Scientist: An arginine stands out on a loop at this site, where both binder helices meet the target, a Gammaproteobacteria protein annotated as a DSP-PTPase phosphatase fused to an NAD+ kinase domain.

Target sequence: MKIFNKLFILGVVLAASMGCSPSKAPTLDTALIEQAQITNLTATDAASFTAGQPTEAQFQTLAEAGVKHIVNLRTAGELDWDEQAHVQSLGMEYHHIPVAGATGVNSDNARKLQQLLSGLDGEPVLVHCGSGNRVGALVALAEGETNGSDIEAAIAEGKRWGLTRLEPVVREKLSQ

Starting minibinder: MKFEELSPQNQEEVKDLFRAIRDLYKAKYGKDILDDPELRAEAYELFKKGFGDDLGDYRPDFKKL

This is the structural model for those sequences.
Amino acid sequence: MKIFNKLFILGVVLAASMGCSPSKAPTLDTALIEQAQITNLTATDAASFTAGQPTEAQFQTLAEAGVKHIVNLRTAGELDWDEQAHVQSLGMEYHHIPVAGATGVNSDNARKLQQLLSGLDGEPVLVHCGSGNRVGALVALAEGETNGSDIEAAIAEGKRWGLTRLEPVVREKLSQ
Amino acid sequence: MKFEELSPQNQEEVKDLFRAIRDLYKAKYGKDILDDPELRAEAYELFKKGFGDDLGDYRPDFKKL
Repeated sequence: MKIFNKLFILGVVLAASMGCSPSKAPTLDTALIEQAQITNLTATDAASFTAGQPTEAQFQTLAEAGVKHIVNLRTAGELDWDEQAHVQSLGMEYHHIPVAGATGVNSDNARKLQQLLSGLDGEPVLVHCGSGNRVGALVALAEGETNGSDIEAAIAEGKRWGLTRLEPVVREKLSQ
Repeated sequence: MKFEELSPQNQEEVKDLFRAIRDLYKAKYGKDILDDPELRAEAYELFKKGFGDDLGDYRPDFKKL
């Protein structure tokens, strides 16, 4: 009788692991991410983060914490190492939207970032550049241009995502 | 003066904001701020909004960036 109960319990556990739920319970360790001291890191949603440039060790911590996607906005000229190879070796997906300083703060890149994030279907993601400022600038543009938010709401959302020094340029672009 | 006394990160961010403002003025007004002293004065005020107090009284020489 106990052998059958143990087999039944094991069968239920196996069935639960094969439940075929398209979303397994998120195993994101947000405390570990925040403790990693990544430059300017901010949680923007339950499974999304904005930051400045992570180190090699911090990418390891992101992978261990359950981050699935890294979105890099820096150009190849800003990096002196193969970040893509490192991120991919850790089992994360790597997405590259090169934003060439402020000339890359435009409607096309804002739409690319918005479409990328929407397509991740809530999977854990970190979006970074050097300081997070370009991330916030693109978010603000997308909010104002695509979502129809007024300028102050768009800028507030951009700031939630790390907008700082580029704010006055974004305000001017949205005032057109 | 001292662009060279800024941290490497601040040097890049100064250049980035300057380029953004220059491109904005070209797109919006069809003018290069390097060629127009009154636009350079407006560009400086916009530049200051990007940094606030972070750089103290630092004033970029836009023609040298």

Colleague: That is the target's Arg165. All structures and binding effects here are predictions from modelled interfaces, not measurements.

Scientist: The first trial is p.Arg19Tyr, in binder helix 1, where arginine has no steady target contact. Favourable or unfavourable?

Colleague: Favourable, as predicted, so it becomes the incumbent. Tyr19 grazes the target's Gly101 and Ala102, while binder Glu13 gains contact with target Ser131, and binder Leu17 with target Leu166. Perhaps the helix seats better.

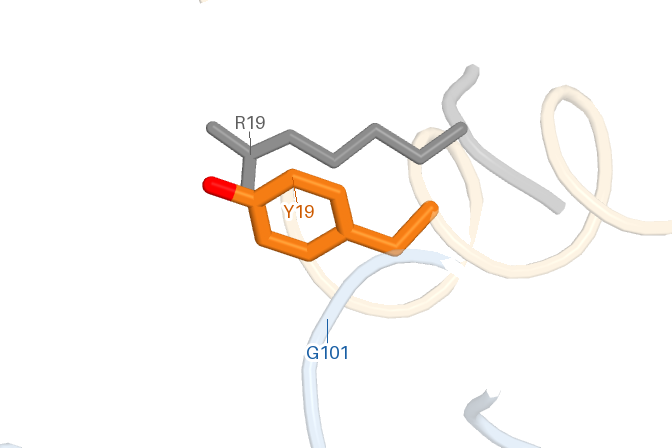
p.Arg19Tyr near Gly101, with the old side chain gray, the new one orange and target residues blue. These views use one predicted model apiece and draw its polar contacts as dashes; a bond that most other predictions lack is treated as absent in the text.

Scientist: Now p.Asp16Asn/p.Leu46Phe. Asp16 salt-bridges the target's Arg134; Leu46, in helix 2, rests on its Pro168. Which way does binding move?

Colleague: Sharply downward in the prediction, with no reliable pose. Lost charge or added bulk could be responsible.

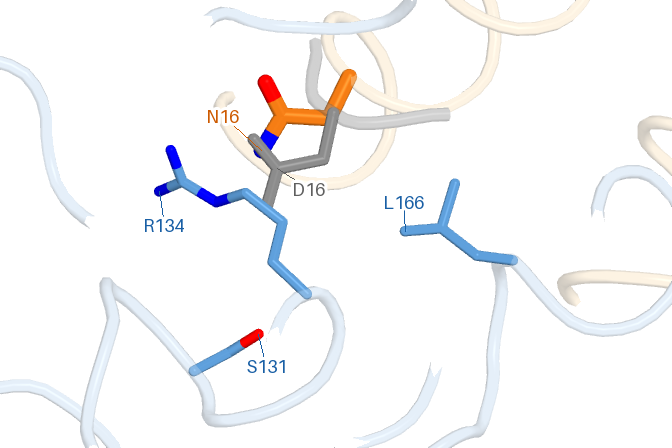
p.Asp16Asn with target Ser131, Arg134 and Leu166.

Scientist: Lys49, in helix 2, also lies against target Pro168. Is p.Lys49Phe a gain, loss or wash?

Colleague: A large predicted loss, leaving no convincing placement. A rigid ring may fit poorly where a flexible, charged chain lay.

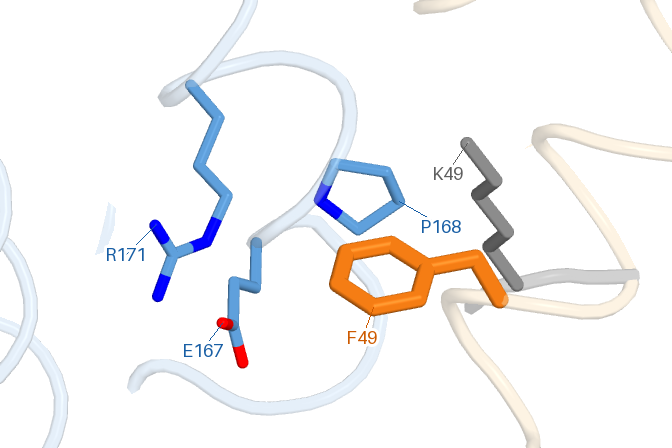
p.Lys49Phe with target Glu167, Pro168 and Arg171.

Scientist: In helix 1, Asp23 contacts target Ala102 and Thr103 and salt-bridges Lys173; Lys28 pairs with target Glu172. Would p.Asp23Phe/p.Lys28Leu be stronger or weaker?

Colleague: Much weaker, computationally, and the pose is uncertain. Phenylalanine may crowd the target, and leucine cannot pair with glutamate.

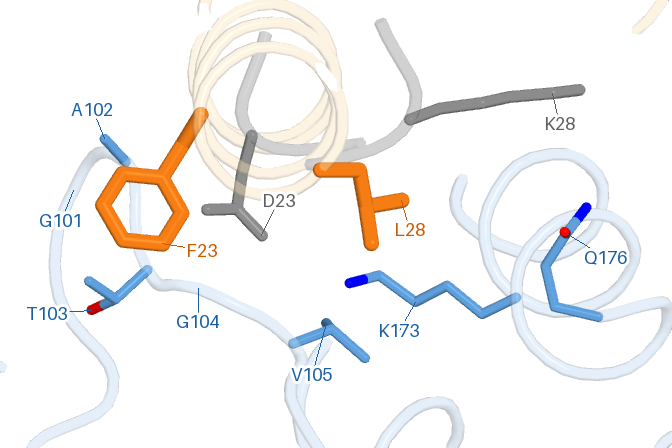
p.Asp23Phe/p.Lys28Leu, overlaid on the earlier pose, with target Ala102, Thr103 and Lys173.

Scientist: Gln9, in helix 1, brushes the target's Thr39 and Asn40; Gly50, in helix 2, skims its Arg165 and Pro168. Does p.Gln9His/p.Gly50Asn improve things?

Colleague: It appears not; predicted binding worsens greatly, without a trustworthy pose. Position 50 may lack room for a side chain, though His9 could contribute.

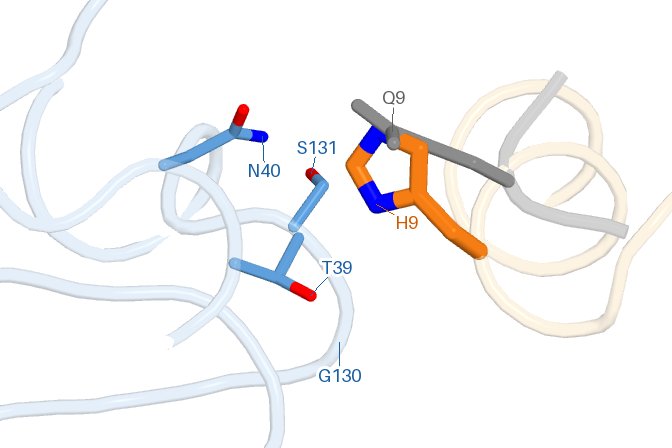
p.Gln9His with target Thr39, Asn40 and Ser131.

Scientist: Glu13, in helix 1, touches target Ser131 and salt-bridges Arg165. Is p.Glu13Ala favourable?

Colleague: Strongly unfavourable in the model, which finds no dependable pose. Alanine has neither charge nor reach, suggesting that this pairing anchors the helix.

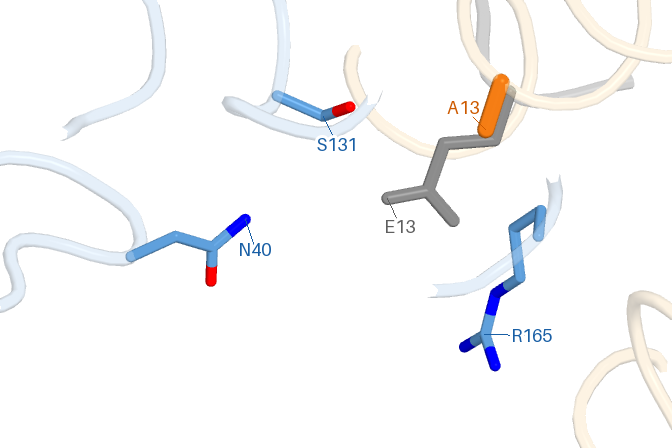
p.Glu13Ala with target Asn40, Ser131 and Arg165.

Scientist: Phe51, in helix 2, leans on target Arg165. What direction does p.Phe51Tyr take?

Colleague: Downward: predicted binding deteriorates. Tyr51 makes a backbone hydrogen bond with Arg165, which also gains a hydrogen bond from binder Asn10 and packing from binder Leu17 and Leu55. But binder Asp54 loses its packing there, and Asp23 leaves target Thr103. The hydroxyl may disturb a better arrangement.

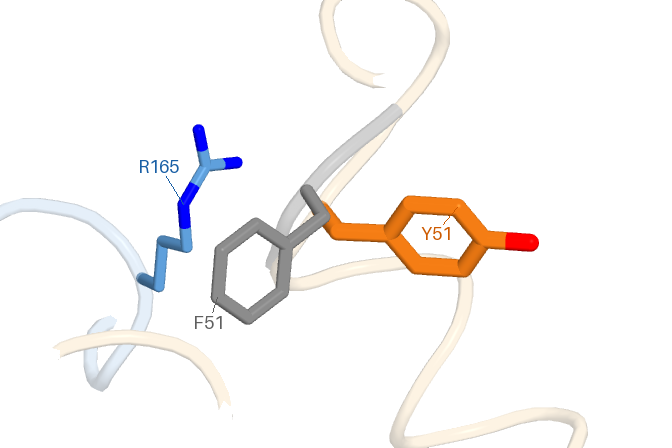
p.Phe51Tyr with target Arg165.

Scientist: Take p.Lys49Ile/p.Gly50Trp, where lysine meets target Pro168 and glycine grazes Pro168 and Arg165. Gain, loss or wash?

Colleague: A heavy predicted loss, with no credible pose. Tryptophan may be too large, or the lysine may be missed again.

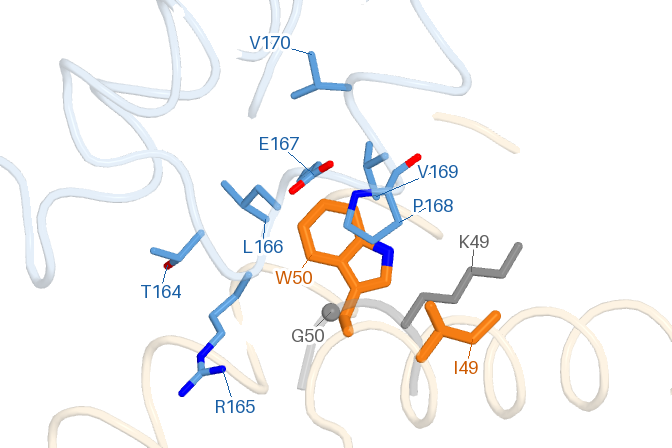
p.Lys49Ile/p.Gly50Trp, overlaid on the earlier pose, with target Arg165, Glu167 and Pro168.

Scientist: Asp23 sits against target Ala102, Thr103 and Lys173; Asp54, in a binder loop, packs and salt-bridges with target Arg165. Is p.Asp23Glu/p.Asp54Ala stronger or weaker?

Colleague: Far weaker by prediction, and not reliably placed. Alanine removes a partner for Arg165, while glutamate keeps its charge but may be too long.

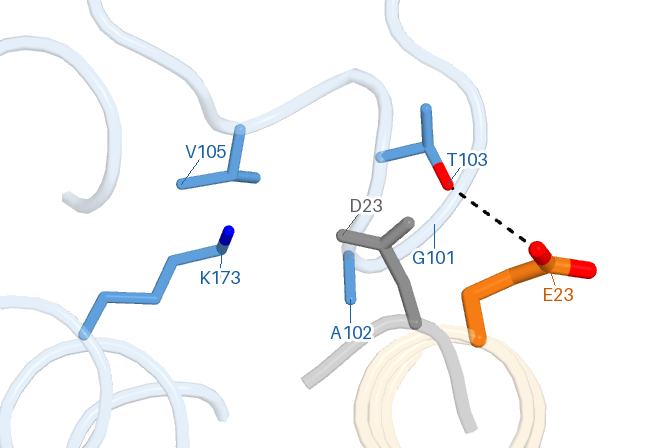
p.Asp23Glu with target Ala102, Thr103 and Lys173.

Scientist: Is the binder improved by p.Glu13Pro/p.Lys49Leu? The old residues meet target Ser131 and Arg165, and Pro168, respectively.

Colleague: Apparently not; modelled binding falls steeply and no pose is convincing. Both positions have already resisted single swaps, and proline may also distort helix 1.

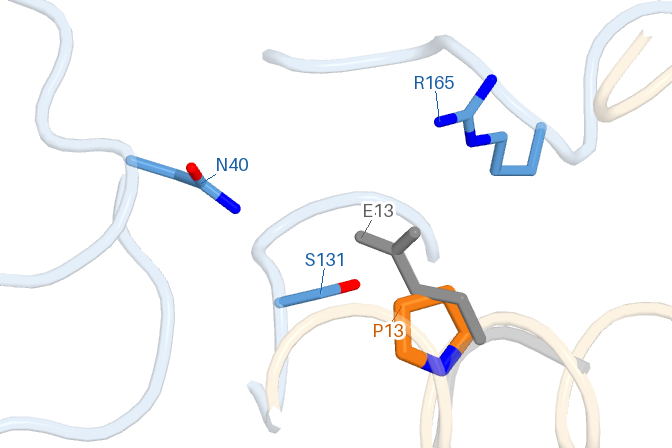
p.Glu13Pro, overlaid on the earlier pose, with target Asn40, Ser131 and Arg165.

Scientist: Gly50 lightly touches target Arg165 and Pro168; the binder's loop residue Asp61 has no steady partner. Is p.Gly50Asp/p.Asp61Asn favourable or unfavourable?

Colleague: Very unfavourable, as computed, with the pose unresolved. Even an acid near Arg165 may not fit, although no swap at 50 comes alone.

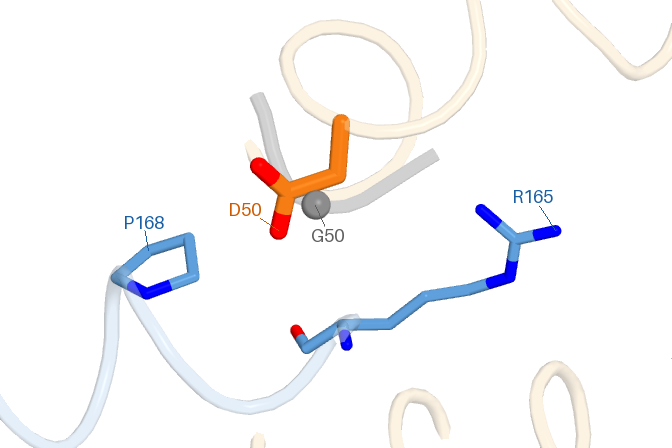
p.Gly50Asp with target Arg165 and Pro168.

Scientist: In helix 1, Ala20 and Leu24 pack against target Val169, and Leu24 also against Glu172. Where does p.Ala20Leu/p.Leu24Ile send binding?

Colleague: Far downward, the model predicts, without a settled pose. Both remain hydrophobic, so shape is the likely problem: more bulk at 20 or different branching at 24.

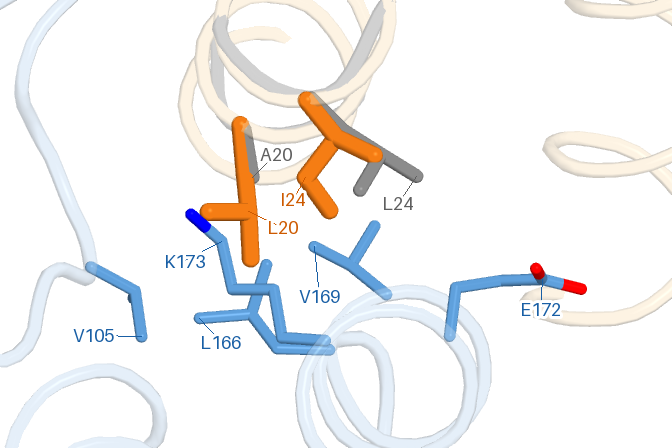
p.Ala20Leu/p.Leu24Ile, overlaid on the earlier pose, with target Leu166, Val169 and Glu172.

Scientist: Leu17, in helix 1, covers target Leu166, and Lys28 pairs with target Glu172. Gain, loss or wash for p.Leu17Ala/p.Lys28Gln?

Colleague: A large computed loss, with no firm placement. Reduced hydrophobic packing, the missing salt bridge or both could explain it.

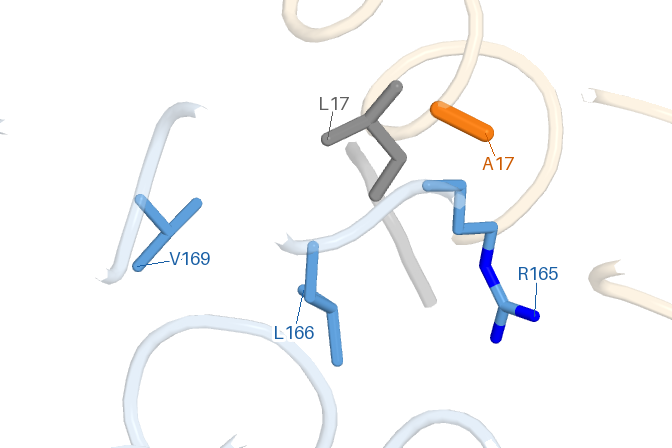
p.Leu17Ala with target Arg165, Leu166 and Val169.

Scientist: Next is p.Asp23Gly/p.Lys26Ile, both in helix 1. Asp23 contacts target Ala102 and Thr103 and pairs with Lys173; Lys26 has no steady partner. Stronger or weaker?

Colleague: Predicted to be much stronger, and this is the new incumbent. Gly23 only brushes Ala102, Ile26 makes no steady target contact, and binder Ala20 gains packing on target Leu166. Despite the lost salt bridge, less bulk may let the helix settle closer. That fits the results with phenylalanine and glutamate, but neither swap is isolated.

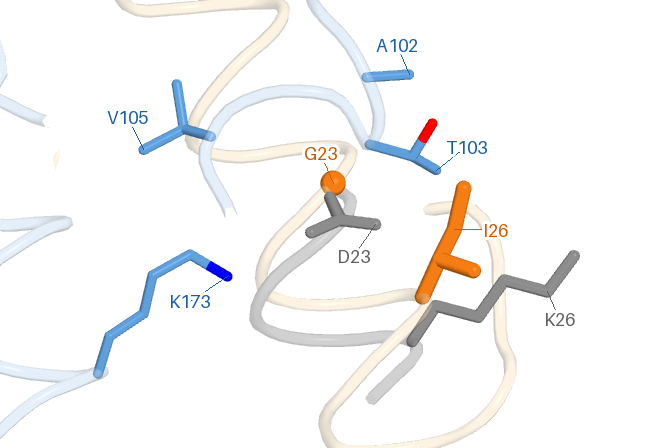
p.Asp23Gly/p.Lys26Ile with target Ala102, Thr103, Val105 and Lys173.

Scientist: Loop residue Asp54 still packs and salt-bridges with target Arg165. Does p.Asp54Asn improve the binder?

Colleague: It appears not; predicted binding worsens greatly. Asn54 scarcely reaches Arg165, and binder Asp16 now sits near the target's like-charged Glu78. Asparagine is about aspartate's size, so charge probably matters here.

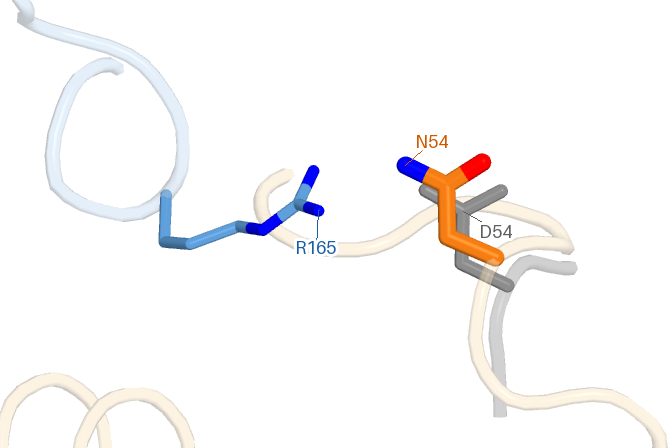
p.Asp54Asn with target Arg165.

Scientist: Glu12, in helix 1, touches target Gly130 and salt-bridges Arg134, but lies near Glu78. Leu24 rests on target Glu172. Is p.Glu12Arg/p.Leu24Arg favourable?

Colleague: Highly unfavourable in the prediction, with no reliable pose. Although both positions neighbour acids, Arg12 may repel Arg134, and Arg24 may spoil hydrophobic packing.

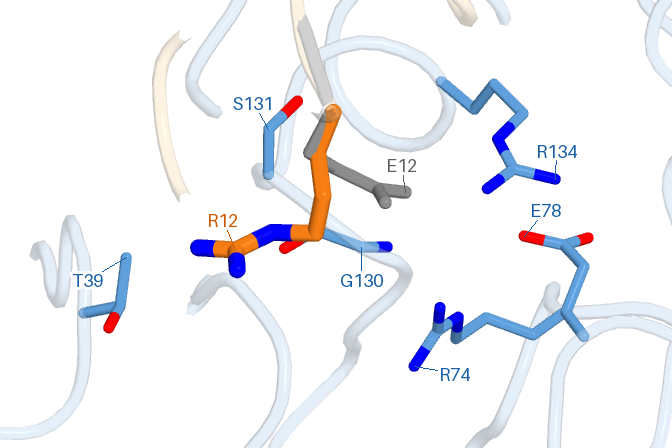
p.Glu12Arg, overlaid on the earlier pose, with target Arg74, Glu78, Gly130 and Arg134.

Scientist: Neither Ala27, in helix 1, nor Asp36, in a binder loop, steadily touches the target. Which direction for p.Ala27Glu/p.Asp36Ser?

Colleague: Upward: predicted binding improves, and both swaps are kept. Glu27 salt-bridges target Lys173, the former partner of Asp23, while Ser36 has no steady contact. The bridge is a plausible cause, though the swaps come together.

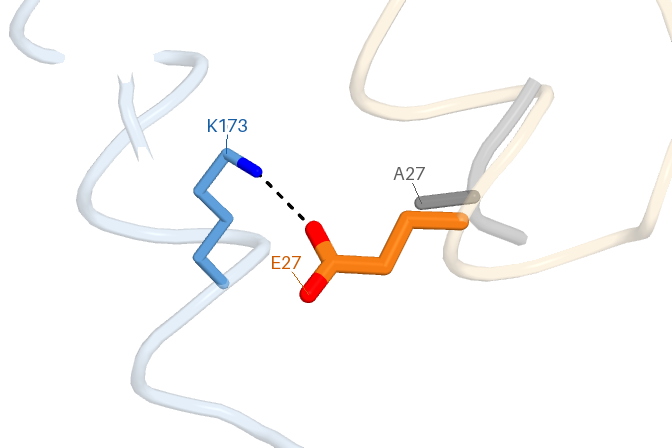
p.Ala27Glu with target Lys173.

Scientist: Which design is best overall?

Colleague: That one, carrying p.Arg19Tyr/p.Asp23Gly/p.Lys26Ile/p.Ala27Glu/p.Asp36Ser. Its interface is confidently modelled, and it is predicted to bind far better than the start.

Final sequence: MKFEELSPQNQEEVKDLFYAIRGLYIEKYGKDILDSPELRAEAYELFKKGFGDDLGDYRPDFKKL

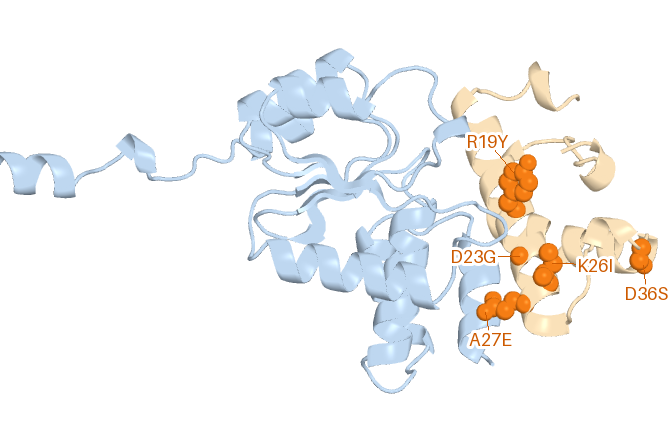
The final complex, with the target pale blue, the binder pale orange and side chains that differ from the start as orange spheres.

Scientist: So what does this target want from a binder?

Colleague: The predictions favor acids facing its basic residues. Single swaps support binder Glu13 and Asp54 at target Arg165 most clearly. Binder Glu12 pairs with target Arg74 and Arg134, Asp16 with Arg134, and Glu27 with Lys173, while binder Lys28 complements target Glu172.

They also favor a snug hydrophobic patch, with binder Leu17, Ala20, Ile21 and Leu24 over target Leu166 and Val169. Binder Leu46 and Lys49 lie against target Pro168, Phe51 against Arg165, and Tyr19 against Gly101.

They argue against neutralising the acids at Arg165, hydrophobic replacements for Lys49, and tyrosine at 51. Extra bulk at binder positions 20, 23 and 50 also looks best avoided, though that evidence comes only from paired swaps.